The edge of a beta strand offers a binder backbone hydrogen bonds, but almost any extended chain can make those, so recognition also requires side chains that suit the surroundings. Here the target is a DUF971 domain-containing protein from an Acidimicrobiia bacterium, and the site mixes strands, charged and greasy side chains, and a glycine-rich loop. The binder is a nanobody, numbered sequentially along its chain. All structures and binding effects below are computed, not measured, however plausible they sound.

Target: MSTFPQRIEVNEGTRVDITWDDGTETSYPARQLRVACMCAGCREPVGQAALQALLAGDDPITITETALVGGYALRFVFGPDGHGTGVYPLEDLRAMTESTAQ

Starting nanobody: QVQLQESGGGLVQAGGSLRLSCAASGRISSIAETAWFRQTPGKEREFVAAIDLKADTILYADSVKGRLTISRGNAKNTVSLQMNVLKPDDTAVYYCAAVELEGLTYDFYWGQGTQVTVSS

The predicted pose of the binder on its target:
């Protein structure tokens, strides 16, 4: 079966829900997505330190914007830090929920 | 609420050309993007090309750059895929997709597909 989405929605700003064309549904907490960001900045020590400071704070991690990149990937803008440089291929999002590790 | 119909598929010799069309009907005013995907049996659906209907920006998969061209068709509410220098590896069912965006929610609509077969 195909692994492409039929519906993608952001619920309460804290969760992304995807209904796939094979009928399965997956859900991604915004916090999990923020931790999983693979952008160049997040790979640097200063970017990781900023992430750890964010995670230690009291504010919930949210998604404030989404963009579909060419039908194959999503980009999110996170709050409260405004981070928006990560790209999440749909294929990788599907594989992410099949793992119990972050 | 959005219906898509592909046409233009068929059998062609390697090195040949085909032109696919996708006609959209229904509540099409909310459609933000139209794309082509393809699928061979036993494999996952592969992105081919997309056109952002508001910005008129276009994106291609690397495997098809320079050979396939997506464009708005001459007929109302159509998008075309011109396929040149076809290879046996291009053999697949080609699907048109439309993407509706409302708020932060994406809904995807798919056509029935049209078979393209490239023989050597």
């Amino acid at each position: 079966m195909s692994t492409f989405p039929q519906r993608i929605e952001v619920n309460e700003g804290t969760r992304v829900d995807i209904t796939w064309d094979d009928g399965t549904e997956t859900s991604y907490p915004a916090r999990q997505l923020r931790v999983a960001c693979m952008c160049a900045g997040c790979r640097e020590p200063v970017g990781q330190a900023a992430l750890q400071a964010l995670l230690a704070g009291d504010d919930p991690i949210t998604i404030t914007e989404t963009a579909l990149v060419g039908g194959y990937a999503l980009r999110f803008v996170f709050g409260p830090d405004g981070h928006g440089t990560g790209v999440y291929p749909l294929e990788d999002l599907r594989a992410m929920t099949e793992s119990t590790a972050q | 609420q959005v219906q898509l119909q592909e046409s233009g598929g068929g059998l062609v010799q390697a090195g040949g050309s085909l032109r696919l069309s996708c006609a959209a009907s229904g509540r099409i005013s909310s459609i933000a993007e139209t794309a082509w995907f393809r699928q061979t049996p036993g494999k996952e659906r592969e992105f081919v090309a997309a056109i952002d209907l508001k910005a008129d920006t276009i994106l291609y998969a690397d495997s098809v750059k320079g050979r396939l061209t997506i464009s708005r068709g001459n007929a109302k509410n159509t998008v075309s895929l011109q396929m040149n220098v076809l290879k046996p590896d291009d053999t697949a069912v080609y699907y048109c997709a439309a993407v509706e965006l409302e708020g932060l929610t994406y809904d995807f609509y798919w056509g029935q597909g049209t078979q393209v077969t490239v023989s050597s």

At the start, the binder's CDR3 runs alongside the target's strand, with Tyr106 and Phe108 making backbone hydrogen bonds to target Ile8 and Gln6. Framework residues Phe37 and Trp110 rest against target Phe4. Each round mutates the parent, meaning the best design so far.

Round 1 is Phe108→Leu, and its predicted consequence for complex formation is a large loss. In the parent, this CDR3 ring lies against target Pro5, Gln6, Ile8 and Leu68. The mutant has no reliable docking arrangement, so its contacts are unknown. Leucine is still hydrophobic and keeps the same backbone, which suggests that the ring's size and flat shape matter.

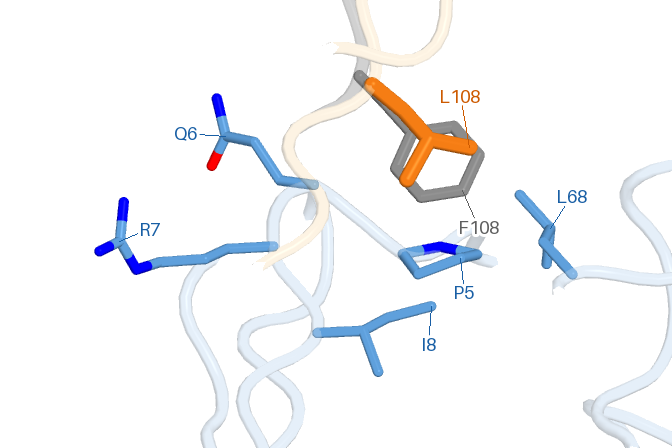
Phe108→Leu near target Pro5, Gln6, Ile8 and Leu68, with the old side chain gray, the new one orange and target residues blue. The close-ups each come from a single predicted structure, whose polar contacts are dashed; the text follows the consensus of the predictions, so the two can differ.

In round 2, Tyr106→Arg appears to leave the modelled binder no better or worse at binding. Tyrosine touches target Ile8, Ala67 and Leu68 and hydrogen bonds to the Leu68 backbone. Arginine keeps the backbone pairing with Ile8 and the Ala67 contact, and hydrogen bonds to Thr66 instead. Those new bonds may offset the lost packing. The parent stays.

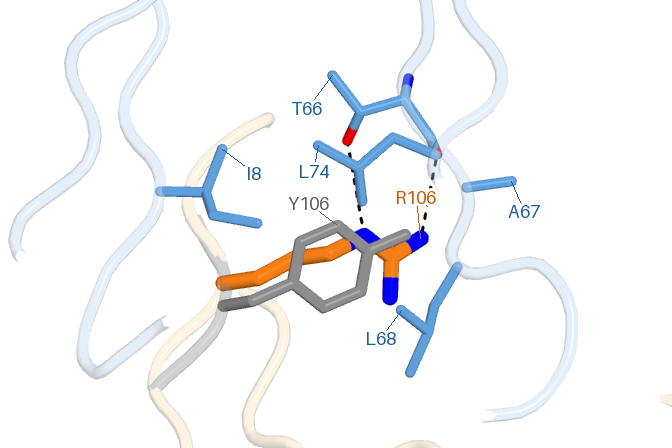
Tyr106→Arg beside target Ile8, Thr66, Ala67 and Leu68.

Round 3, Leu59→Gly, is expected to leave the nanobody binding about as tightly. This CDR2 leucine leans on target Gly70 and Tyr72, whereas glycine makes no lasting contact. The binder's framework also loses a hydrogen bond from Glu44 to target Thr3 and a salt bridge from Arg45 to target Asp21. All of these look dispensable, but there is no gain to keep.

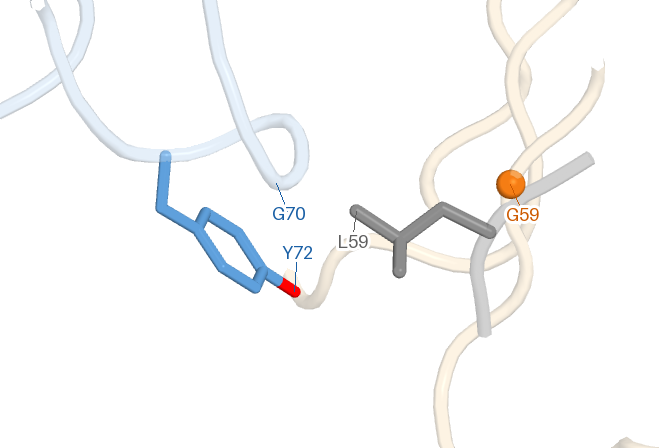
Leu59→Gly beside target Gly70 and Tyr72.

With Leu59→Ile + Tyr106→Pro in round 4, the modelled complex is likely far looser than the parent's, and no dependable structure emerges. Since position 59 tolerates losing its side chain, proline is the stronger suspect. It lacks the amide hydrogen used in strand pairing and restricts the backbone just where the binder meets target Ile8.

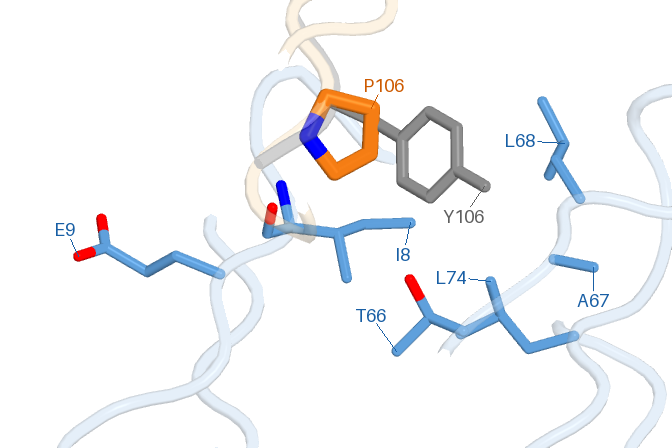
Tyr106→Pro, laid onto the parent's pose, near target Ile8, Thr66, Ala67 and Leu68.

Round 5 combines Tyr106→Phe + Phe108→Leu, for a large predicted loss. The mutations remove the hydroxyl near the target's Leu68 backbone and the ring over Pro5 and Ile8, and the binder's placement becomes uncertain. Leu108 alone does comparable damage, so this says little about Phe106.

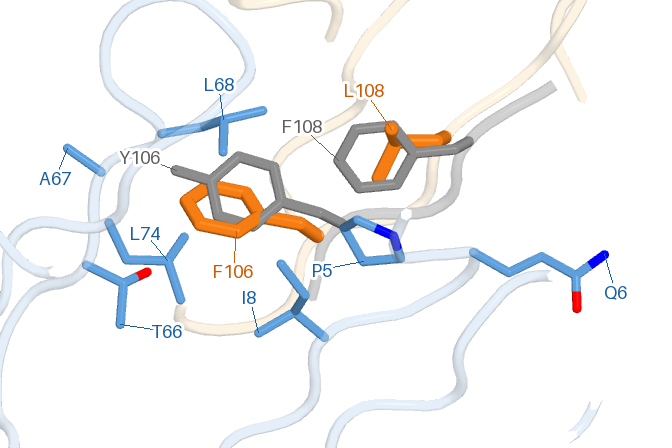
Tyr106→Phe + Phe108→Leu with target Pro5, Gln6, Ile8, Ala67 and Leu68.

In round 6, Thr105→Ile + Phe108→Asp appears to make the modelled binder much worse, again without a trustworthy complex. The parent's Thr105 sits against target Arg7 and Glu9, so isoleucine brings hydrocarbon to a charged patch, while aspartate brings charge to the largely nonpolar seat of Phe108. Either could hurt, though round 1 makes the missing ring a sufficient explanation.

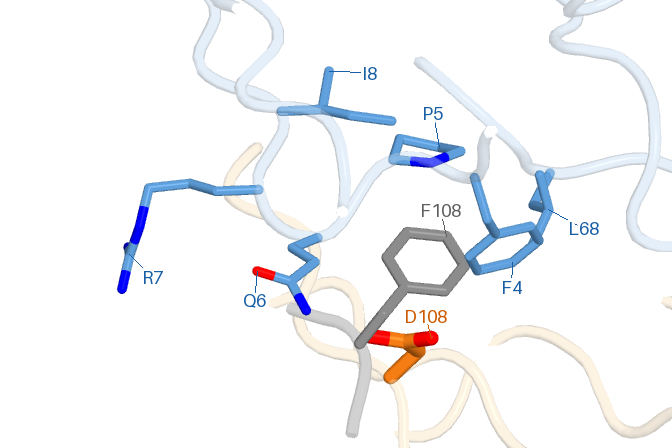
Phe108→Asp among target Phe4, Pro5, Gln6, Ile8 and Leu68.

Round 7, Leu104→Ile + Tyr106→Ser, is predicted to leave the nanobody binding far less tightly. In the parent, CDR3 Leu104 touches target Val10 and Glu65; the mutant cannot be placed with confidence. Serine may be too short to span the surface that tyrosine or arginine reaches, but branching at 104 could also contribute.

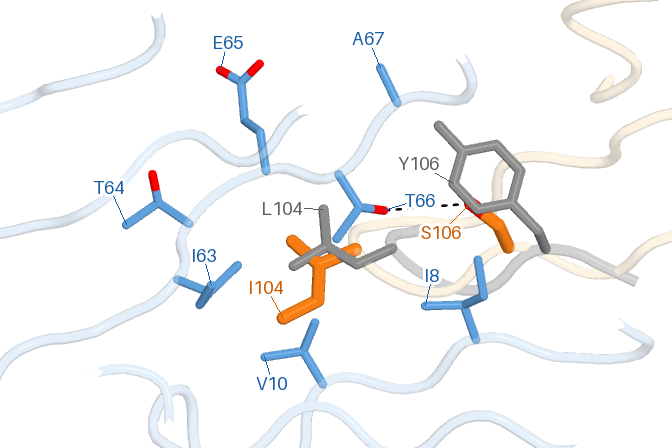
Leu104→Ile + Tyr106→Ser near target Ile8, Val10, Glu65, Thr66 and Ala67.

Round 8 tests Tyr106→Phe alone, and the computed complex is likely about as tight as the parent's. The hydrogen bond to target Leu68 disappears, but pairing with Ile8 survives, and the ring contacts Ile8, Thr66, Ala67, Leu68 and Leu74. The hydroxyl seems optional here, perhaps because broader packing compensates. Tyr106 stays in the parent.

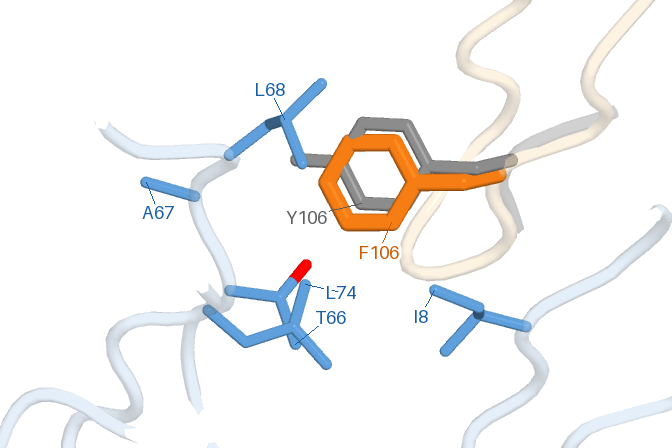
Tyr106→Phe against target Ile8, Thr66, Ala67, Leu68 and Leu74.

For Ala50→Leu + Phe108→Leu in round 9, the prediction is a large loss, with no settled binding geometry. Ala50, in CDR2, has no consistent target contact in the parent. Enlarging it does not make up for removing the ring at 108, and its own effect cannot be separated out.

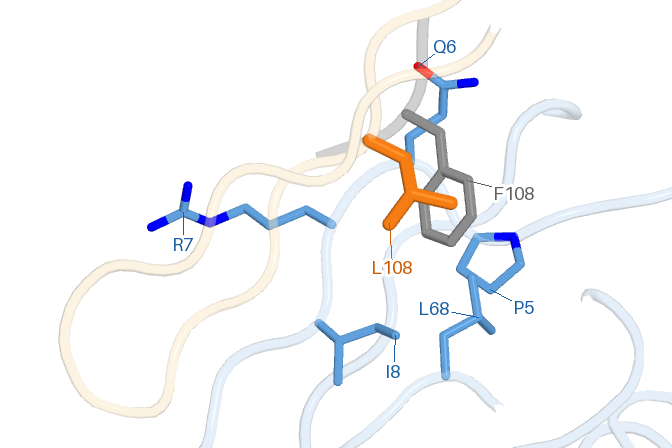
Phe108→Leu with target Pro5, Gln6, Arg7, Ile8 and Leu68.

In round 10, Thr105→Tyr appears to leave the modelled binder worse at binding. Threonine is compact, favors strands and fits against target Arg7 and Glu9. Tyrosine may crowd those long side chains or weaken the local strand shape, but without a reliable mutant structure both ideas are conjecture.

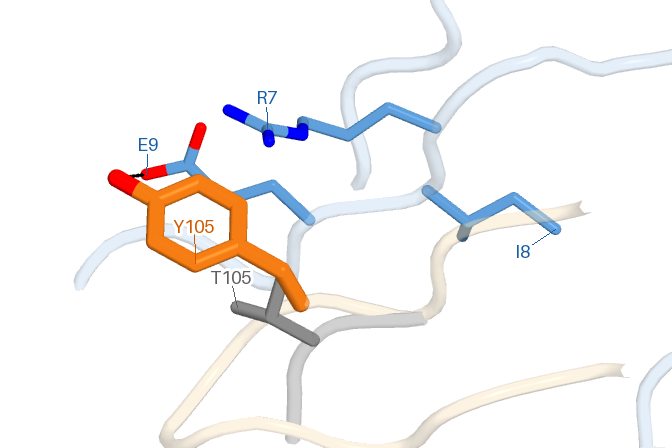
Thr105→Tyr beside target Arg7, Ile8 and Glu9.

Round 11, Glu33→Thr + Asp52→Glu, gives a nanobody that is predicted to bind more tightly. In CDR1, Glu33 only grazes target Leu68, Gly70 and Gly71, whereas threonine rests on Gly70. In CDR2, Asp52 makes no lasting contact, whereas the longer glutamate hydrogen bonds to the Gly70 backbone. Glycine leaves its backbone exposed, which plausibly suits this close approach.

Elsewhere, binder Ala50 meets target Gly70, Leu59 meets Val69, and Leu104 gains backbone pairing with Val10 while losing its Glu65 contact. Neither mutation can be credited alone, and both enter the new parent.

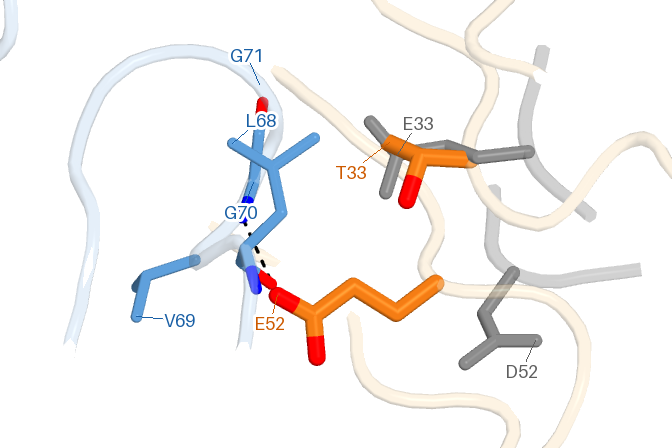
Glu33→Thr + Asp52→Glu beside target Leu68, Val69, Gly70 and Gly71.

With Phe108→Tyr in round 12, the modelled complex is likely tighter than the parent's. The ring keeps its contacts with target Pro5, Gln6 and Gly71, exchanges Ile8 and Leu68 for Phe4, and preserves the backbone bond to Gln6. It also gains a hydrogen bond to the Gly71 backbone. The likely benefit is a hydroxyl that finds a partner while the aromatic shape is retained. Tyr108 is carried forward.

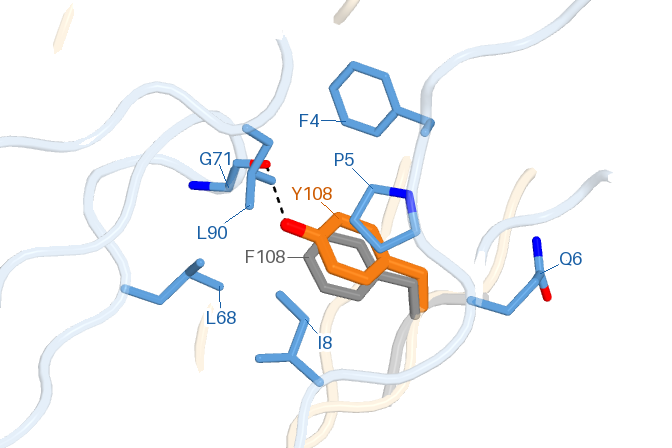
Phe108→Tyr among target Phe4, Pro5, Gln6, Ile8, Leu68 and Gly71.

Round 13 is Glu52→Met + Tyr106→Phe, and the computed consequence is a large loss, with no credible docking. Both mutations remove groups that hydrogen bond to the target's backbone, at Gly70 and Leu68 respectively. Phe106 is neutral in round 8, which points toward Met52. That test uses an earlier parent, however, so the combination could be responsible.

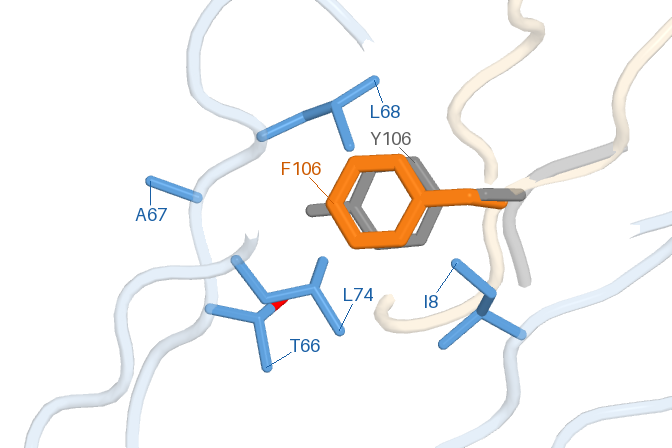
Tyr106→Phe near target Ile8, Thr66, Leu68 and Leu74.

In round 14, Leu104→Phe + Tyr108→Asn appears to leave the modelled binder much worse, and its position is unresolved. The parent's Leu104 pairs with target Val10 through its backbone, which phenylalanine could also do. Asparagine can hydrogen bond, but is probably too short to cover Phe4 and Pro5 and reach Gly71 as tyrosine does.

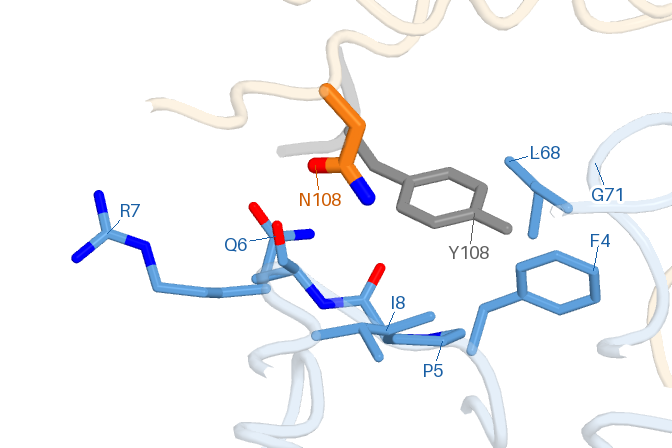
Tyr108→Asn, laid onto the parent's pose, near target Phe4, Pro5, Gln6 and Gly71.

Round 15, Leu104→Phe + Asp107→Asn, is expected to leave binding about as tight. Phe104 keeps the backbone bond to target Val10. Asp107, in CDR3, forms a salt bridge with target Arg7, while neutral asparagine only brushes Gln6 and Arg7. Unless the two effects cancel, that bridge adds little. Tolerance of Phe104 also points to Asn108 as the trouble in round 14. The parent is unchanged.

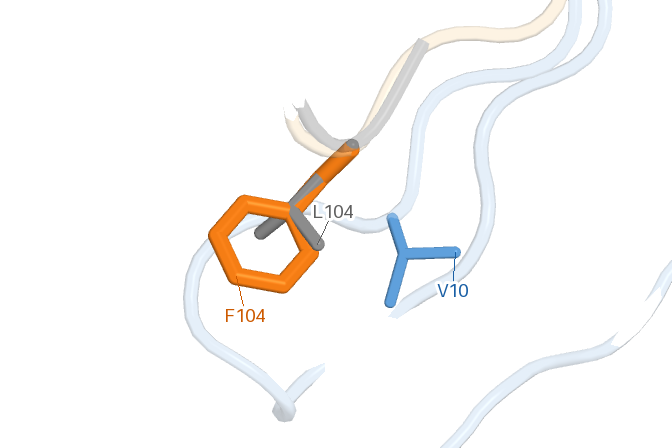
Leu104→Phe beside target Val10.

With Ala32→Ile in round 16, the computed complex is likely tighter than the parent's. This CDR1 alanine has no persistent target contact, and isoleucine only skims target Leu68, so the contacts hardly explain the gain. The larger side chain might steady the binder's own loops. Ile32 joins the parent.

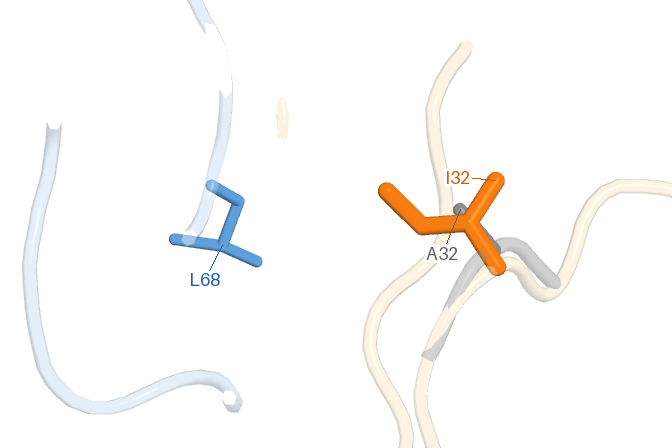
Ala32→Ile near target Leu68.

Round 17 is Leu104→Gln, with essentially no predicted difference in binding. Glutamine keeps the backbone bond to target Val10 and adds some packing against it. Leucine, phenylalanine and glutamine all support that bond, suggesting that this position now works mainly through its backbone. Leu104 stays.

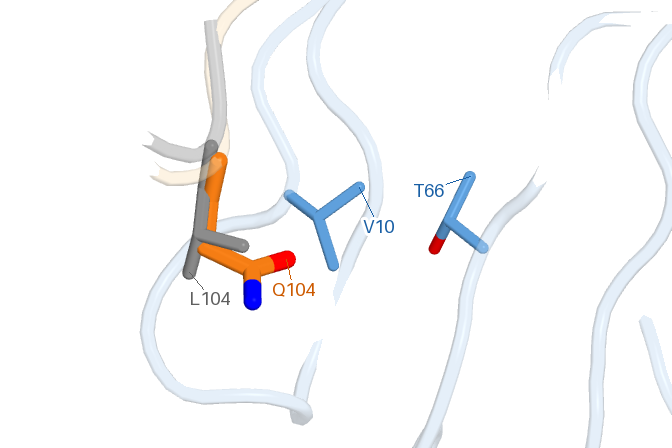
Leu104→Gln beside target Val10 and Thr66.

The best design overall is the one from round 16, carrying Ala32→Ile + Glu33→Thr + Asp52→Glu + Phe108→Tyr. It is predicted to bind far better than the starting nanobody, with a confidently modelled interface.

Final nanobody: QVQLQESGGGLVQAGGSLRLSCAASGRISSIITTAWFRQTPGKEREFVAAIELKADTILYADSVKGRLTISRGNAKNTVSLQMNVLKPDDTAVYYCAAVELEGLTYDYYWGQGTQVTVSS

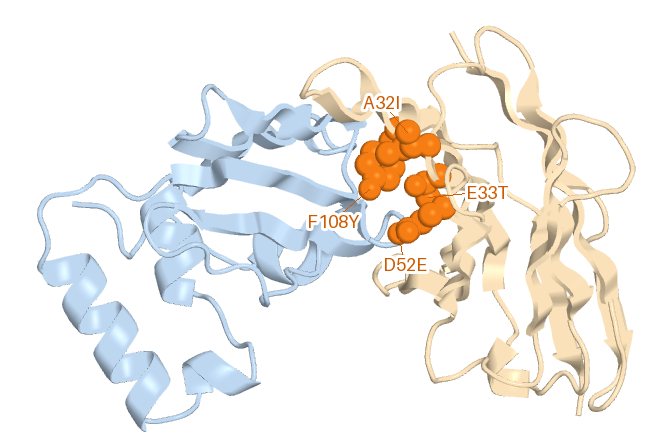
The final complex, with the target pale blue, the binder pale orange and side chains that differ from the start as orange spheres.

For this target, the predictions favor a CDR3 that lies along the strand, pairing binder positions 104, 106 and 108 with target Val10, Ile8 and Gln6. Position 108 wants an aromatic ring, preferably tyrosine reaching the Gly71 backbone. Position 106 accepts a large side chain, whether tyrosine, phenylalanine or arginine, and compact threonine suits 105. Around target Gly70, the favored pair is Thr33 with a hydrogen-bonding Glu52, helped by hydrophobic Ile32 near Leu68. Binder Phe37 and Trp110 remain against target Phe4, though neither is tested, while positions 59, 104 and 107 look more forgiving.

The predictions argue against removing the ring at 108 or putting tyrosine at 105. Proline or serine at 106 and methionine at 52 are also best avoided, although that evidence comes only from paired mutations.